# Editing a minibinder against bacterial dihydrofolate reductase

The target was bacterial dihydrofolate reductase, the enzyme that reduces dihydrofolate to tetrahydrofolate.

Target sequence: MLILVAALAENNAIGKENDLPWYLPEDLKHFKKITSGKTVLMGRKTFESIVARLGKPLPNRTNIVITRQQNYTPGHPERSEGSRDSLPAGRQVRYVPQNDGWDSVEVYPSVEDAVKAHPDEDIYGIGGGQIFDQTICDAGRMYLTHVHQNVEGADAFFPEIKTDEWRETEREDHEGYSFVTYERA

The starting binder was a helical protein of 94 residues: QKRLDEDESEEDRKRRRKYRRRFEFFYRIYYMLNQGDNQNVKEAREELEDMFENDGELQEEIKELIRLLDNGDLEKALEKVEQLVDDLEEELEQ

In silico complex, binder last:
């Protein structure tokens, strides 16, 4: 099943270039609780943003990256080096970096290809806007954080939530935000 | 219309940048610790030690965070960082 996980403002904003769209540690905690041990699916820009913040992919998750970019090789440093096997003879140590999540990264040209590679698995779509646009029609569940503010100058948005297609099944209200679970009606 | 920023002194701008830098630092520490894996905890601890050497005003808070991480008390460390970030955000918004 496709499941979407997002935080969005009242104007459906999910991102703003070079600015923090909001500060919300409880959403970071909630996101980790939902996605830990799972397969997450994201666009290239979202993946690169995560790597910029952590220095590595999301740990303890299978990281699926959707990109049509040829030769995109986000993987382990050894795998991204073209002639590694041609290293001089006599090196006593072949450094194999400790697994810091790079071995859990899979790259596909499309959401369809990724779903076909994971046929009986729940896949958690985590953004950005293009991924949400492509997946919302086929998703069966959404875990959304509604942030009780508007974001001016946003450059990415969550798609319209059609109330005849989506039913609230769970809601947790807090000061300034709400965690809401939607099921396909 | 009127520009409130034009009335701000250079000392006020330096202070605001300092608090914003602190806010962004601790928010990133929270993000790393929230992952819960050993590598992120180790890296967050190293960054806290660097900040301890460079920021005298928050040394007691940073020292307590390092102590909690060294004792394996990640949940309490997350709570302390969250409170620091909340306090810094409040300072920046006022």
């Amino acid at each position: 099943m496709l499941i979407l996980v997002a935080a969005l403002a009242e104007n459906n904003a999910i991102g703003k270039e070079n600015d923090l769209p909001w500060y919300l540690p409880e959403d970071l905690k909630h996101f980790k609780k939902i996605t830990s041990g799972k397969t997450v699916l994201m666009g290239r820009k979202t993946f690169e943003s995560i790597v910029a913040r952590l220095g590595k992919p999301l740990p303890n998750r299978t990281n699926i990256v959707i990109t049509r970019q040829q030769n995109y090789t986000p993987g382990h440093p050894e795998r991204s080096e073209g002639s590694r096997d041609s290293l001089p003879a006599g090196r006593q140590v072949r450094y194999v970096p400790q697994n810091d999540g790079w071995d859990s990264v899979e790259v596909y040209p499309s959401v369809e290809d990724a779903v076909k590679a994971h046929p009986d698995e729940d896949i958690y779509g985590i953004g950005g806007g293009q991924i949400f646009d492509q997946t919302i029609c086929d998703a069966g569940r959404m875990y959304l954080t509604h942030v009780h503010q508007n974001v001016e100058g946003a450059d990415a948005f969550f798609p319209e939530i059609k109330t005849d297609e989506w039913r609230e099944t769970e809601r947790e209200d807090h000061e300034g935000y709400s965690f809401v679970t939607y099921e396909r009606a | 219309q009127k520009r409130l920023d034009e009335d701000e002194s250079e000392e006020d701008r330096k202070r605001r940048r300092k608090y914003r830098r602190r806010f962004e630092f601790f928010y990133r520490i929270y993000y790393m610790l929230n992952q819960g894996d050993n590598q992120n905890v180790k890296e967050a601890r190293e960054e806290l030690e660097d900040m301890f050497e460079n920021d005298g005003e928050l040394q007691e808070e940073i020292k307590e965070l390092i102590r909690l991480l060294d004792n394996g008390d990640l949940e309490k460390a997350l709570e302390k960082v969250e409170q620091l970030v909340d306090d810094l955000e409040e300072e920046l918004e006022q």

The site spanned two stretches of helix and loop on the target, roughly Asp19 to Lys32 and Ala52 to Arg61. All structures here were computed, and every outcome came from scoring a predicted interface, with nothing measured. Each mutant was built on the baseline, the best design up to that point, and compared with it.

## Tyrosine 31 to phenylalanine, glutamate 82 to glutamine

These edits fell in the binder's second and fifth helices. The starting design could not be placed reliably on the target, so neither old residue had known contacts.

The mutant scored above the start and became the baseline. Phe31 packed against the target's Leu28, Arg53 and Leu54, while Gln82 rested on its Pro25 and hydrogen-bonded to its Glu26. Shedding a hydroxyl among leucines and a negative charge beside a glutamate could both have helped.

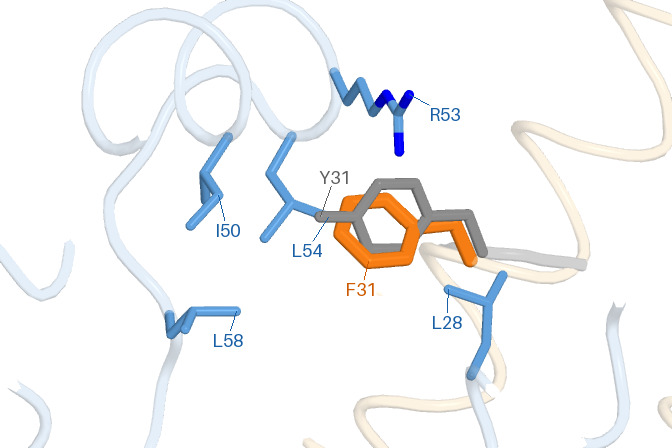
Tyrosine 31 to phenylalanine near Leu28, Arg53 and Leu54, with the old side chain gray, the new one orange and target residues blue. Only one of the repeated predictions is pictured each time, with dashes for its possible hydrogen bonds; the discussion ignores those that don't recur across predictions.

## Tyrosine 30 to phenylalanine, methionine 32 to leucine

In the second helix, Tyr30 lay against the target's Pro25 and Leu28 and hydrogen-bonded to the proline's backbone. Met32 touched the target's Leu54.

The modelled interaction got weaker, and the binder's placement became uncertain. Either the missing hydroxyl or leucine's branched shape may have been responsible.

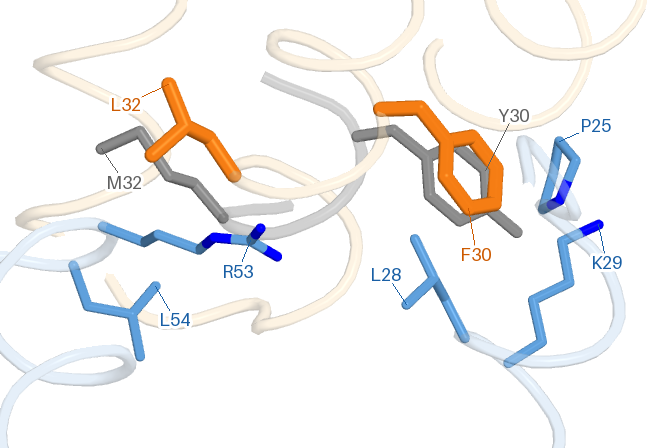
Tyrosine 30 to phenylalanine and methionine 32 to leucine, near the target's Pro25, Leu28 and Leu54.

## Aspartate 86 to serine

Asp86, in the fifth helix, had no consistent contact with the target.

This mutant scored about level with the baseline and was not kept. Ser86 only grazed the target's Tyr23, probably too lightly to matter.

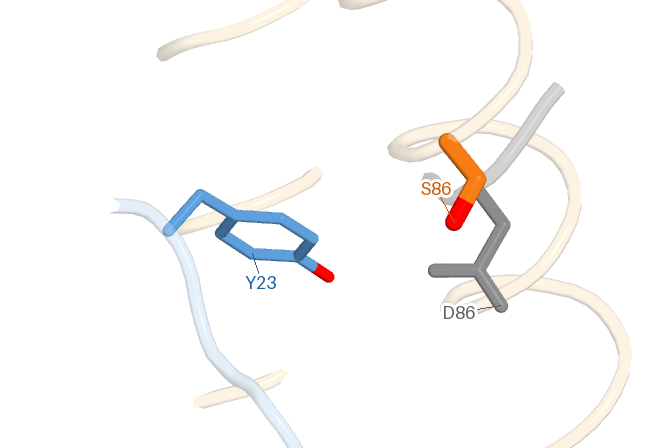
Aspartate 86 to serine beside the target's Tyr23.

## Glutamate 24 to serine, aspartate 37 to leucine

Glu24, in the second helix, had no regular partner on the target. Asp37, in the following loop, leaned on the target's Pro59.

By the model, the mutant was far less likely to bind, and no reliable pose emerged. Serine favors helices less than glutamate does, and aspartate often stabilizes turns, so either edit might have disturbed the binder's shape.

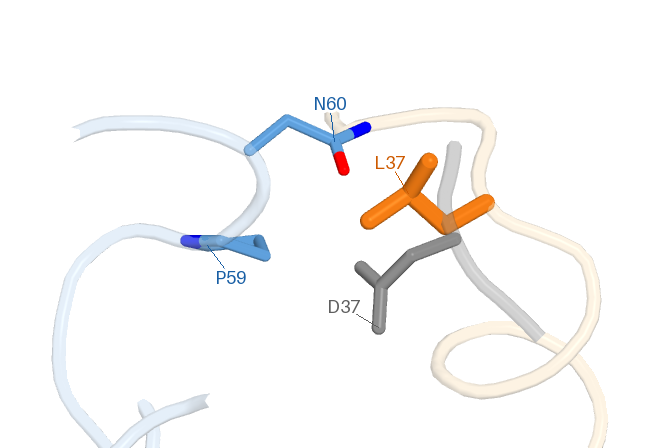
Aspartate 37 to leucine near the target's Pro59 and Asn60.

## Phenylalanine 31 to tyrosine, glutamine 35 to proline

Phe31 sat against the target's Leu28, Arg53 and Leu54. One helical turn along, Gln35 touched its Leu54 and Pro59 and hydrogen-bonded to its Arg61.

The pair scored far below the baseline, with no dependable placement. Proline cannot make glutamine's side-chain bond and tends to break helices, though the restored hydroxyl at 31 may also have hurt.

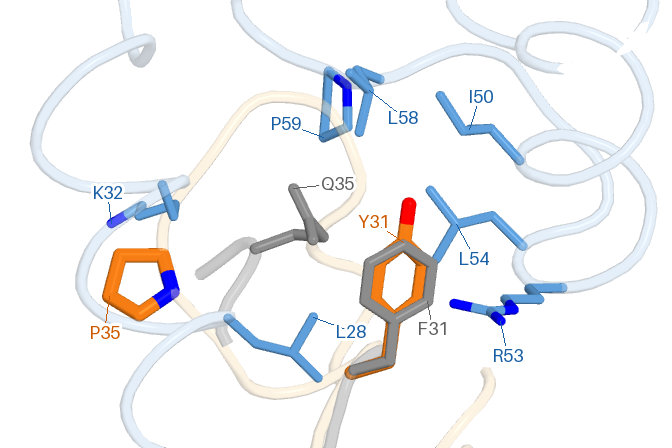
Phenylalanine 31 to tyrosine and glutamine 35 to proline, overlaid on the baseline pose near the target's Leu28, Leu54 and Pro59.

## Arginine 28 to glutamine

From the second helix, the binder's Arg28 hydrogen-bonded to the backbone of the target's Arg53.

With this edit alone, the modelled interaction got much weaker and the pose became unclear. Glutamine can donate hydrogen bonds, but perhaps lacked the necessary reach or charge.

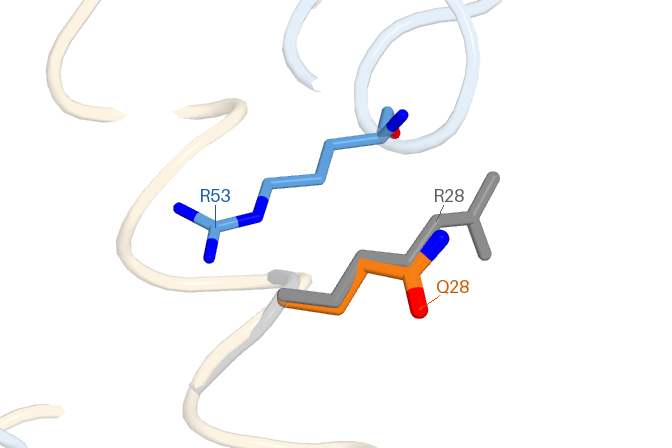
Arginine 28 to glutamine, overlaid on the baseline pose beside the target's Arg53.

## Glutamate 75 to leucine

Glu75, in the fifth helix, formed a salt bridge with the target's Lys29.

The mutant was far inferior by the score and had no settled position. Leucine cannot pair with a charge, which suggested that the bridge helped anchor this baseline.

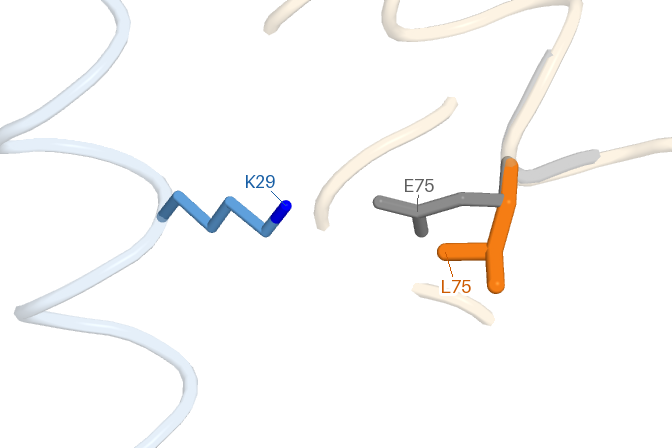
Glutamate 75 to leucine, overlaid on the baseline pose beside the target's Lys29.

## Tyrosine 27 to threonine, glutamine 82 to glutamate

The binder's Tyr27, in the second helix, packed on the target's Tyr23, Pro25 and Leu28 and hydrogen-bonded to the backbone of its Leu24. Gln82 met the target's Pro25 and Glu26.

Binding became far less likely, by the model, which could no longer place the binder. Threonine would cover much less surface than the ring, and glutamate would face a like charge. Either could explain the result.

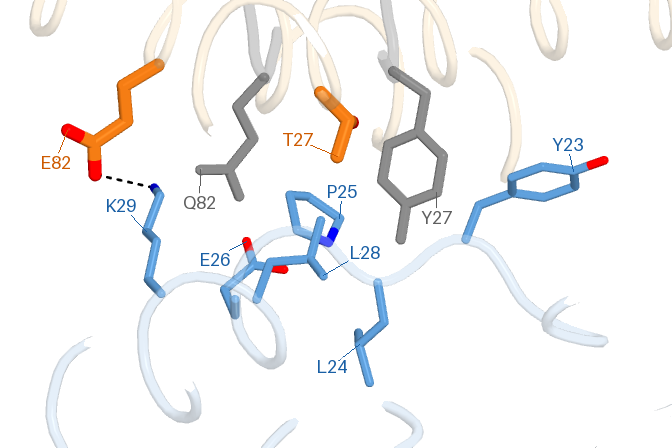
Tyrosine 27 to threonine and glutamine 82 to glutamate, near the target's Tyr23, Pro25, Glu26 and Leu28.

## Arginine 28 to lysine, aspartate 37 to asparagine

Both edits were chemically conservative. The binder's Arg28 bonded to the target's Arg53 backbone, and Asp37 touched the target's Pro59.

The mutant scored far below the baseline and lacked a trustworthy pose. Lysine kept the charge but not arginine's flat, forked tip, which may have mattered, as might the charge lost from the loop.

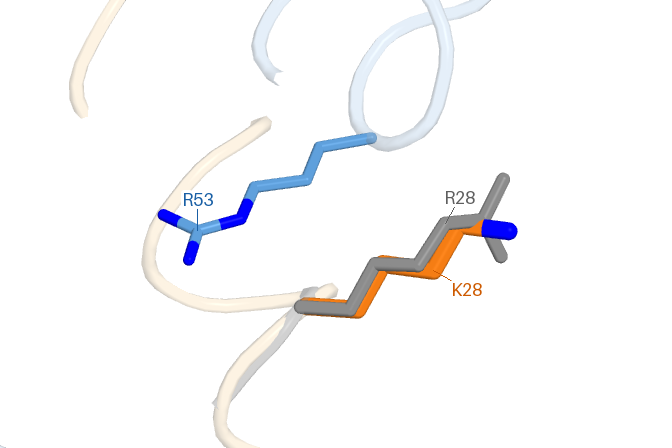
Arginine 28 to lysine, overlaid on the baseline pose next to the target's Arg53.

## Arginine 28 to asparagine

This edit put a short amide in place of the binder arginine that reached the target's Arg53 backbone.

The modelled interaction again got much weaker, leaving the pose unresolved. Together with the glutamine result, this suggested that a shorter, neutral donor could not stand in for arginine.

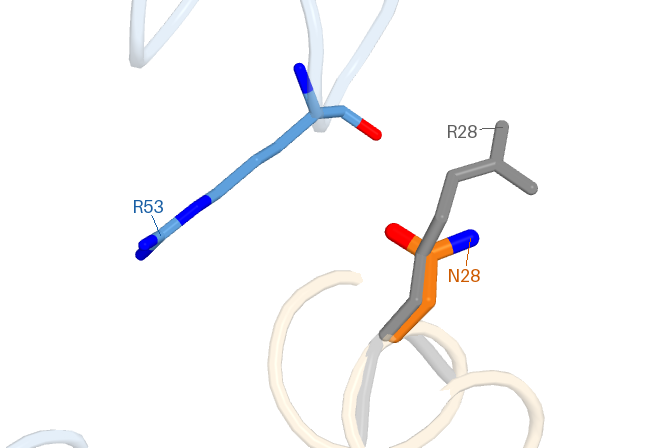
Arginine 28 to asparagine, overlaid on the baseline pose by the target's Arg53.

## Phenylalanine 23 to valine, tyrosine 30 to tryptophan

The binder's Phe23, in the second helix, packed on the target's Tyr23. Tyr30 covered the target's Pro25 and Leu28 and bonded to the Pro25 backbone.

By the score, this pair was far inferior, and it found no clear seat. Valine may have been too short, or tryptophan too bulky.

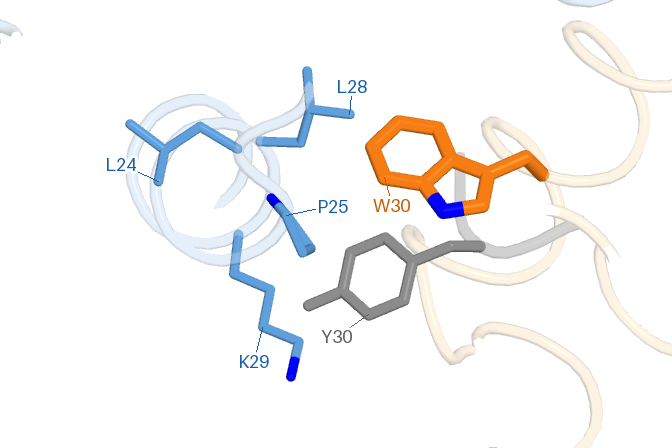
Tyrosine 30 to tryptophan among the target's Leu24, Pro25, Leu28 and Lys29.

## Tyrosine 30 to methionine, asparagine 34 to glutamine

Tyr30 lay on the target's Pro25 and Leu28. A turn further along, Asn34 hydrogen-bonded to the backbone of that leucine and touched the target's Lys29.

The mutant was far less likely to bind, by the model, and its placement was unreliable. Glutamine's extra carbon might have pushed the amide out of position, although the loss of the ring at 30 clouded that reading.

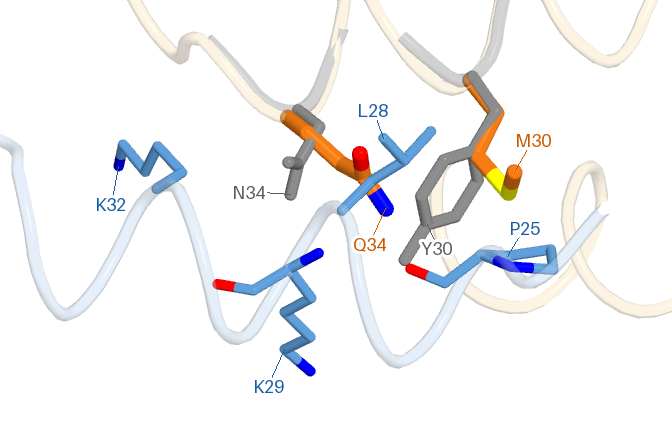
Asparagine 34 to glutamine and tyrosine 30 to methionine, overlaid on the baseline pose near the target's Pro25, Leu28 and Lys29.

## Phenylalanine 23 to leucine, glutamate 43 to tyrosine

Phe23 rested on the target's Tyr23, and Glu43, in the third helix, formed a salt bridge with the target's Lys56.

These edits scored far below the baseline and gave no convincing pose. Breaking the bridge may have been costly while Lys56 had little else holding it, but neither edit was tested alone.

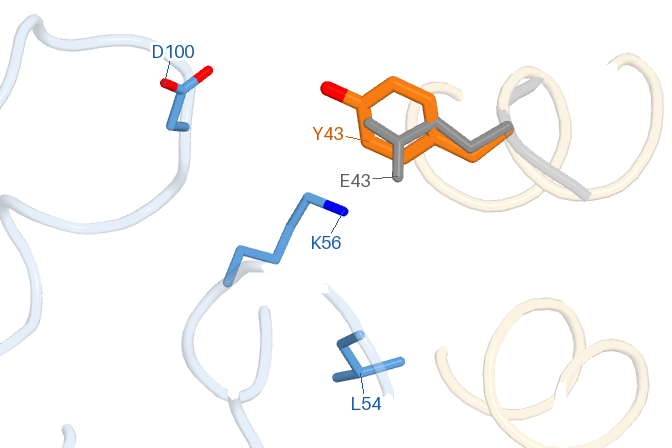
Glutamate 43 to tyrosine near the target's Leu54, Lys56 and Asp100.

## Asparagine 40 to isoleucine

Asn40, in the third helix, hydrogen-bonded to the target's Lys56.

The modelled interaction got much stronger, and this mutant became the baseline. Ile40 packed against the target's Leu54, Lys56 and Pro59, whose nonpolar carbons probably suited it better than an amide.

Other contacts shifted too. Lys56 traded its salt bridge with the binder's Glu43 for one with Asp37. Tyr30 lost its hydrogen bond, and Glu24 came close to a like charge, the target's Asp19.

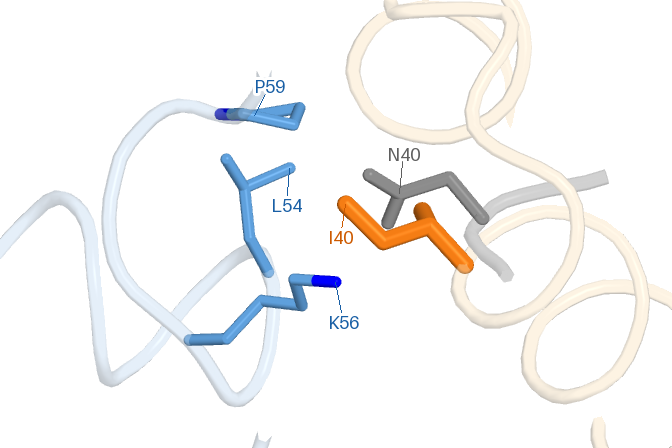
Asparagine 40 to isoleucine among the target's Leu54, Lys56 and Pro59.

## Phenylalanine 23 to leucine, tyrosine 30 to methionine

Phe23 still touched the target's Tyr23, while Tyr30 now only packed on its Pro25 and Leu28.

The score was essentially unchanged, so the baseline stayed. Leu23 and Met30 kept the same partners, suggesting that nonpolar packing sufficed here without rings. Elsewhere, Gln82 gained a hydrogen bond to the target's Lys29, and Arg28 lost its bond to the target's Arg53. Both edits had appeared in poor mutants, so their earlier companions or the earlier baseline probably mattered.

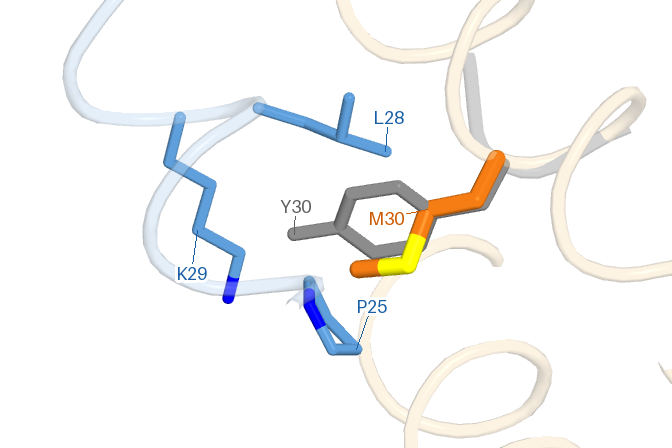
Tyrosine 30 to methionine near the target's Pro25, Leu28 and Lys29.

## Valine 85 to glycine

Val85, in the fifth helix, just brushed the target's Pro25.

The mutant was superior by the score and was carried forward. Gly85 made only faint contact with the target's Tyr23, but the backbone of the binder's Val81 now hydrogen-bonded to that tyrosine, and Glu24 packed on the target's Leu20. Removing the side chain may have let the helix settle closer.

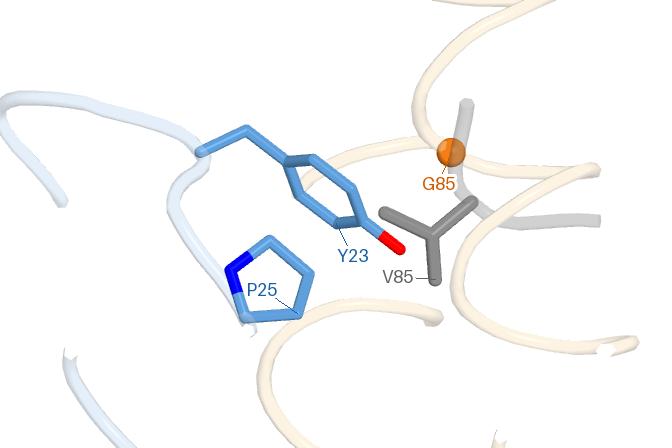
Valine 85 to glycine near the target's Tyr23 and Pro25.

## Phenylalanine 23 to leucine, glutamate 43 to phenylalanine

Phe23 packed on the target's Tyr23. Glu43, no longer in a salt bridge, only skimmed the target's Leu54 and Gly55.

The mutant scored far above the baseline and replaced it. Leu23 touched both Leu20 and Tyr23 on the target, and Phe43 lay on its Gly55. The binder's Gln39 gained a hydrogen bond to the target's Lys56, and backbone bonds from Gln82 and Asp86 to its Tyr23 replaced the one from Val81.

Neither edit could be credited alone. The similar pair with tyrosine at 43 had fared badly, perhaps because Glu43 then still held Lys56, or because of the extra hydroxyl.

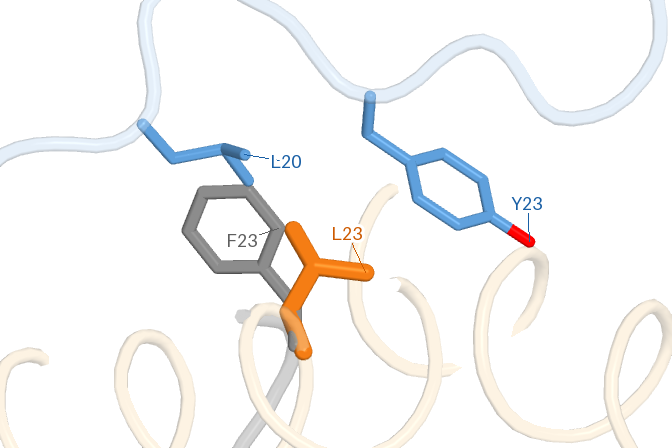
Phenylalanine 23 to leucine beside the target's Leu20 and Tyr23.

## The final design

That last mutant was the best overall, scoring far above the start with a confidently predicted interface. It carried six edits: Leu23, Phe31, Ile40, Phe43, Gln82 and Gly85.

Final sequence: QKRLDEDESEEDRKRRRKYRRRLEFFYRIYFMLNQGDNQIVKFAREELEDMFENDGELQEEIKELIRLLDNGDLEKALEKVQQLGDDLEEELEQ

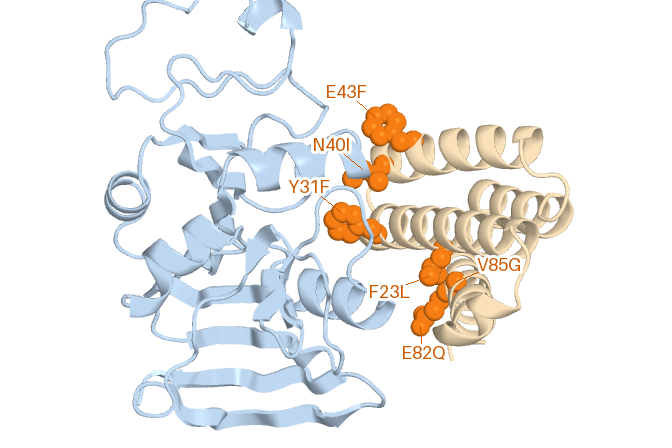
The final complex, with the target pale blue, the binder pale orange and side chains that differ from the start as orange spheres.

## What this target wanted

The predictions favored nonpolar cover on two target patches. Around Leu20, Tyr23, Pro25 and Leu28, the binder used leucine at 23, tyrosine at 27 and tyrosine or methionine at 30. From Leu54 to Pro59, it used Phe31, Met32, Phe43 and Ile40, the clearest single-edit gain.

Among polar binder residues, the model preferred arginine at 28, neutral glutamine at 82 facing the target's Glu26, and Asn34, Gln35 and Asp37 left intact, although only the arginine was tested alone. At 85, glycine beat valine.

The changes to avoid were short amides at 28 and leucine at 75, even though Glu75 was not among the final contacts. Threonine at 27, proline at 35 and a negative charge at 82 also looked risky, on evidence from paired edits. Replacing Glu43 with a ring was favored only after the target's Lys56 had found another salt-bridge partner.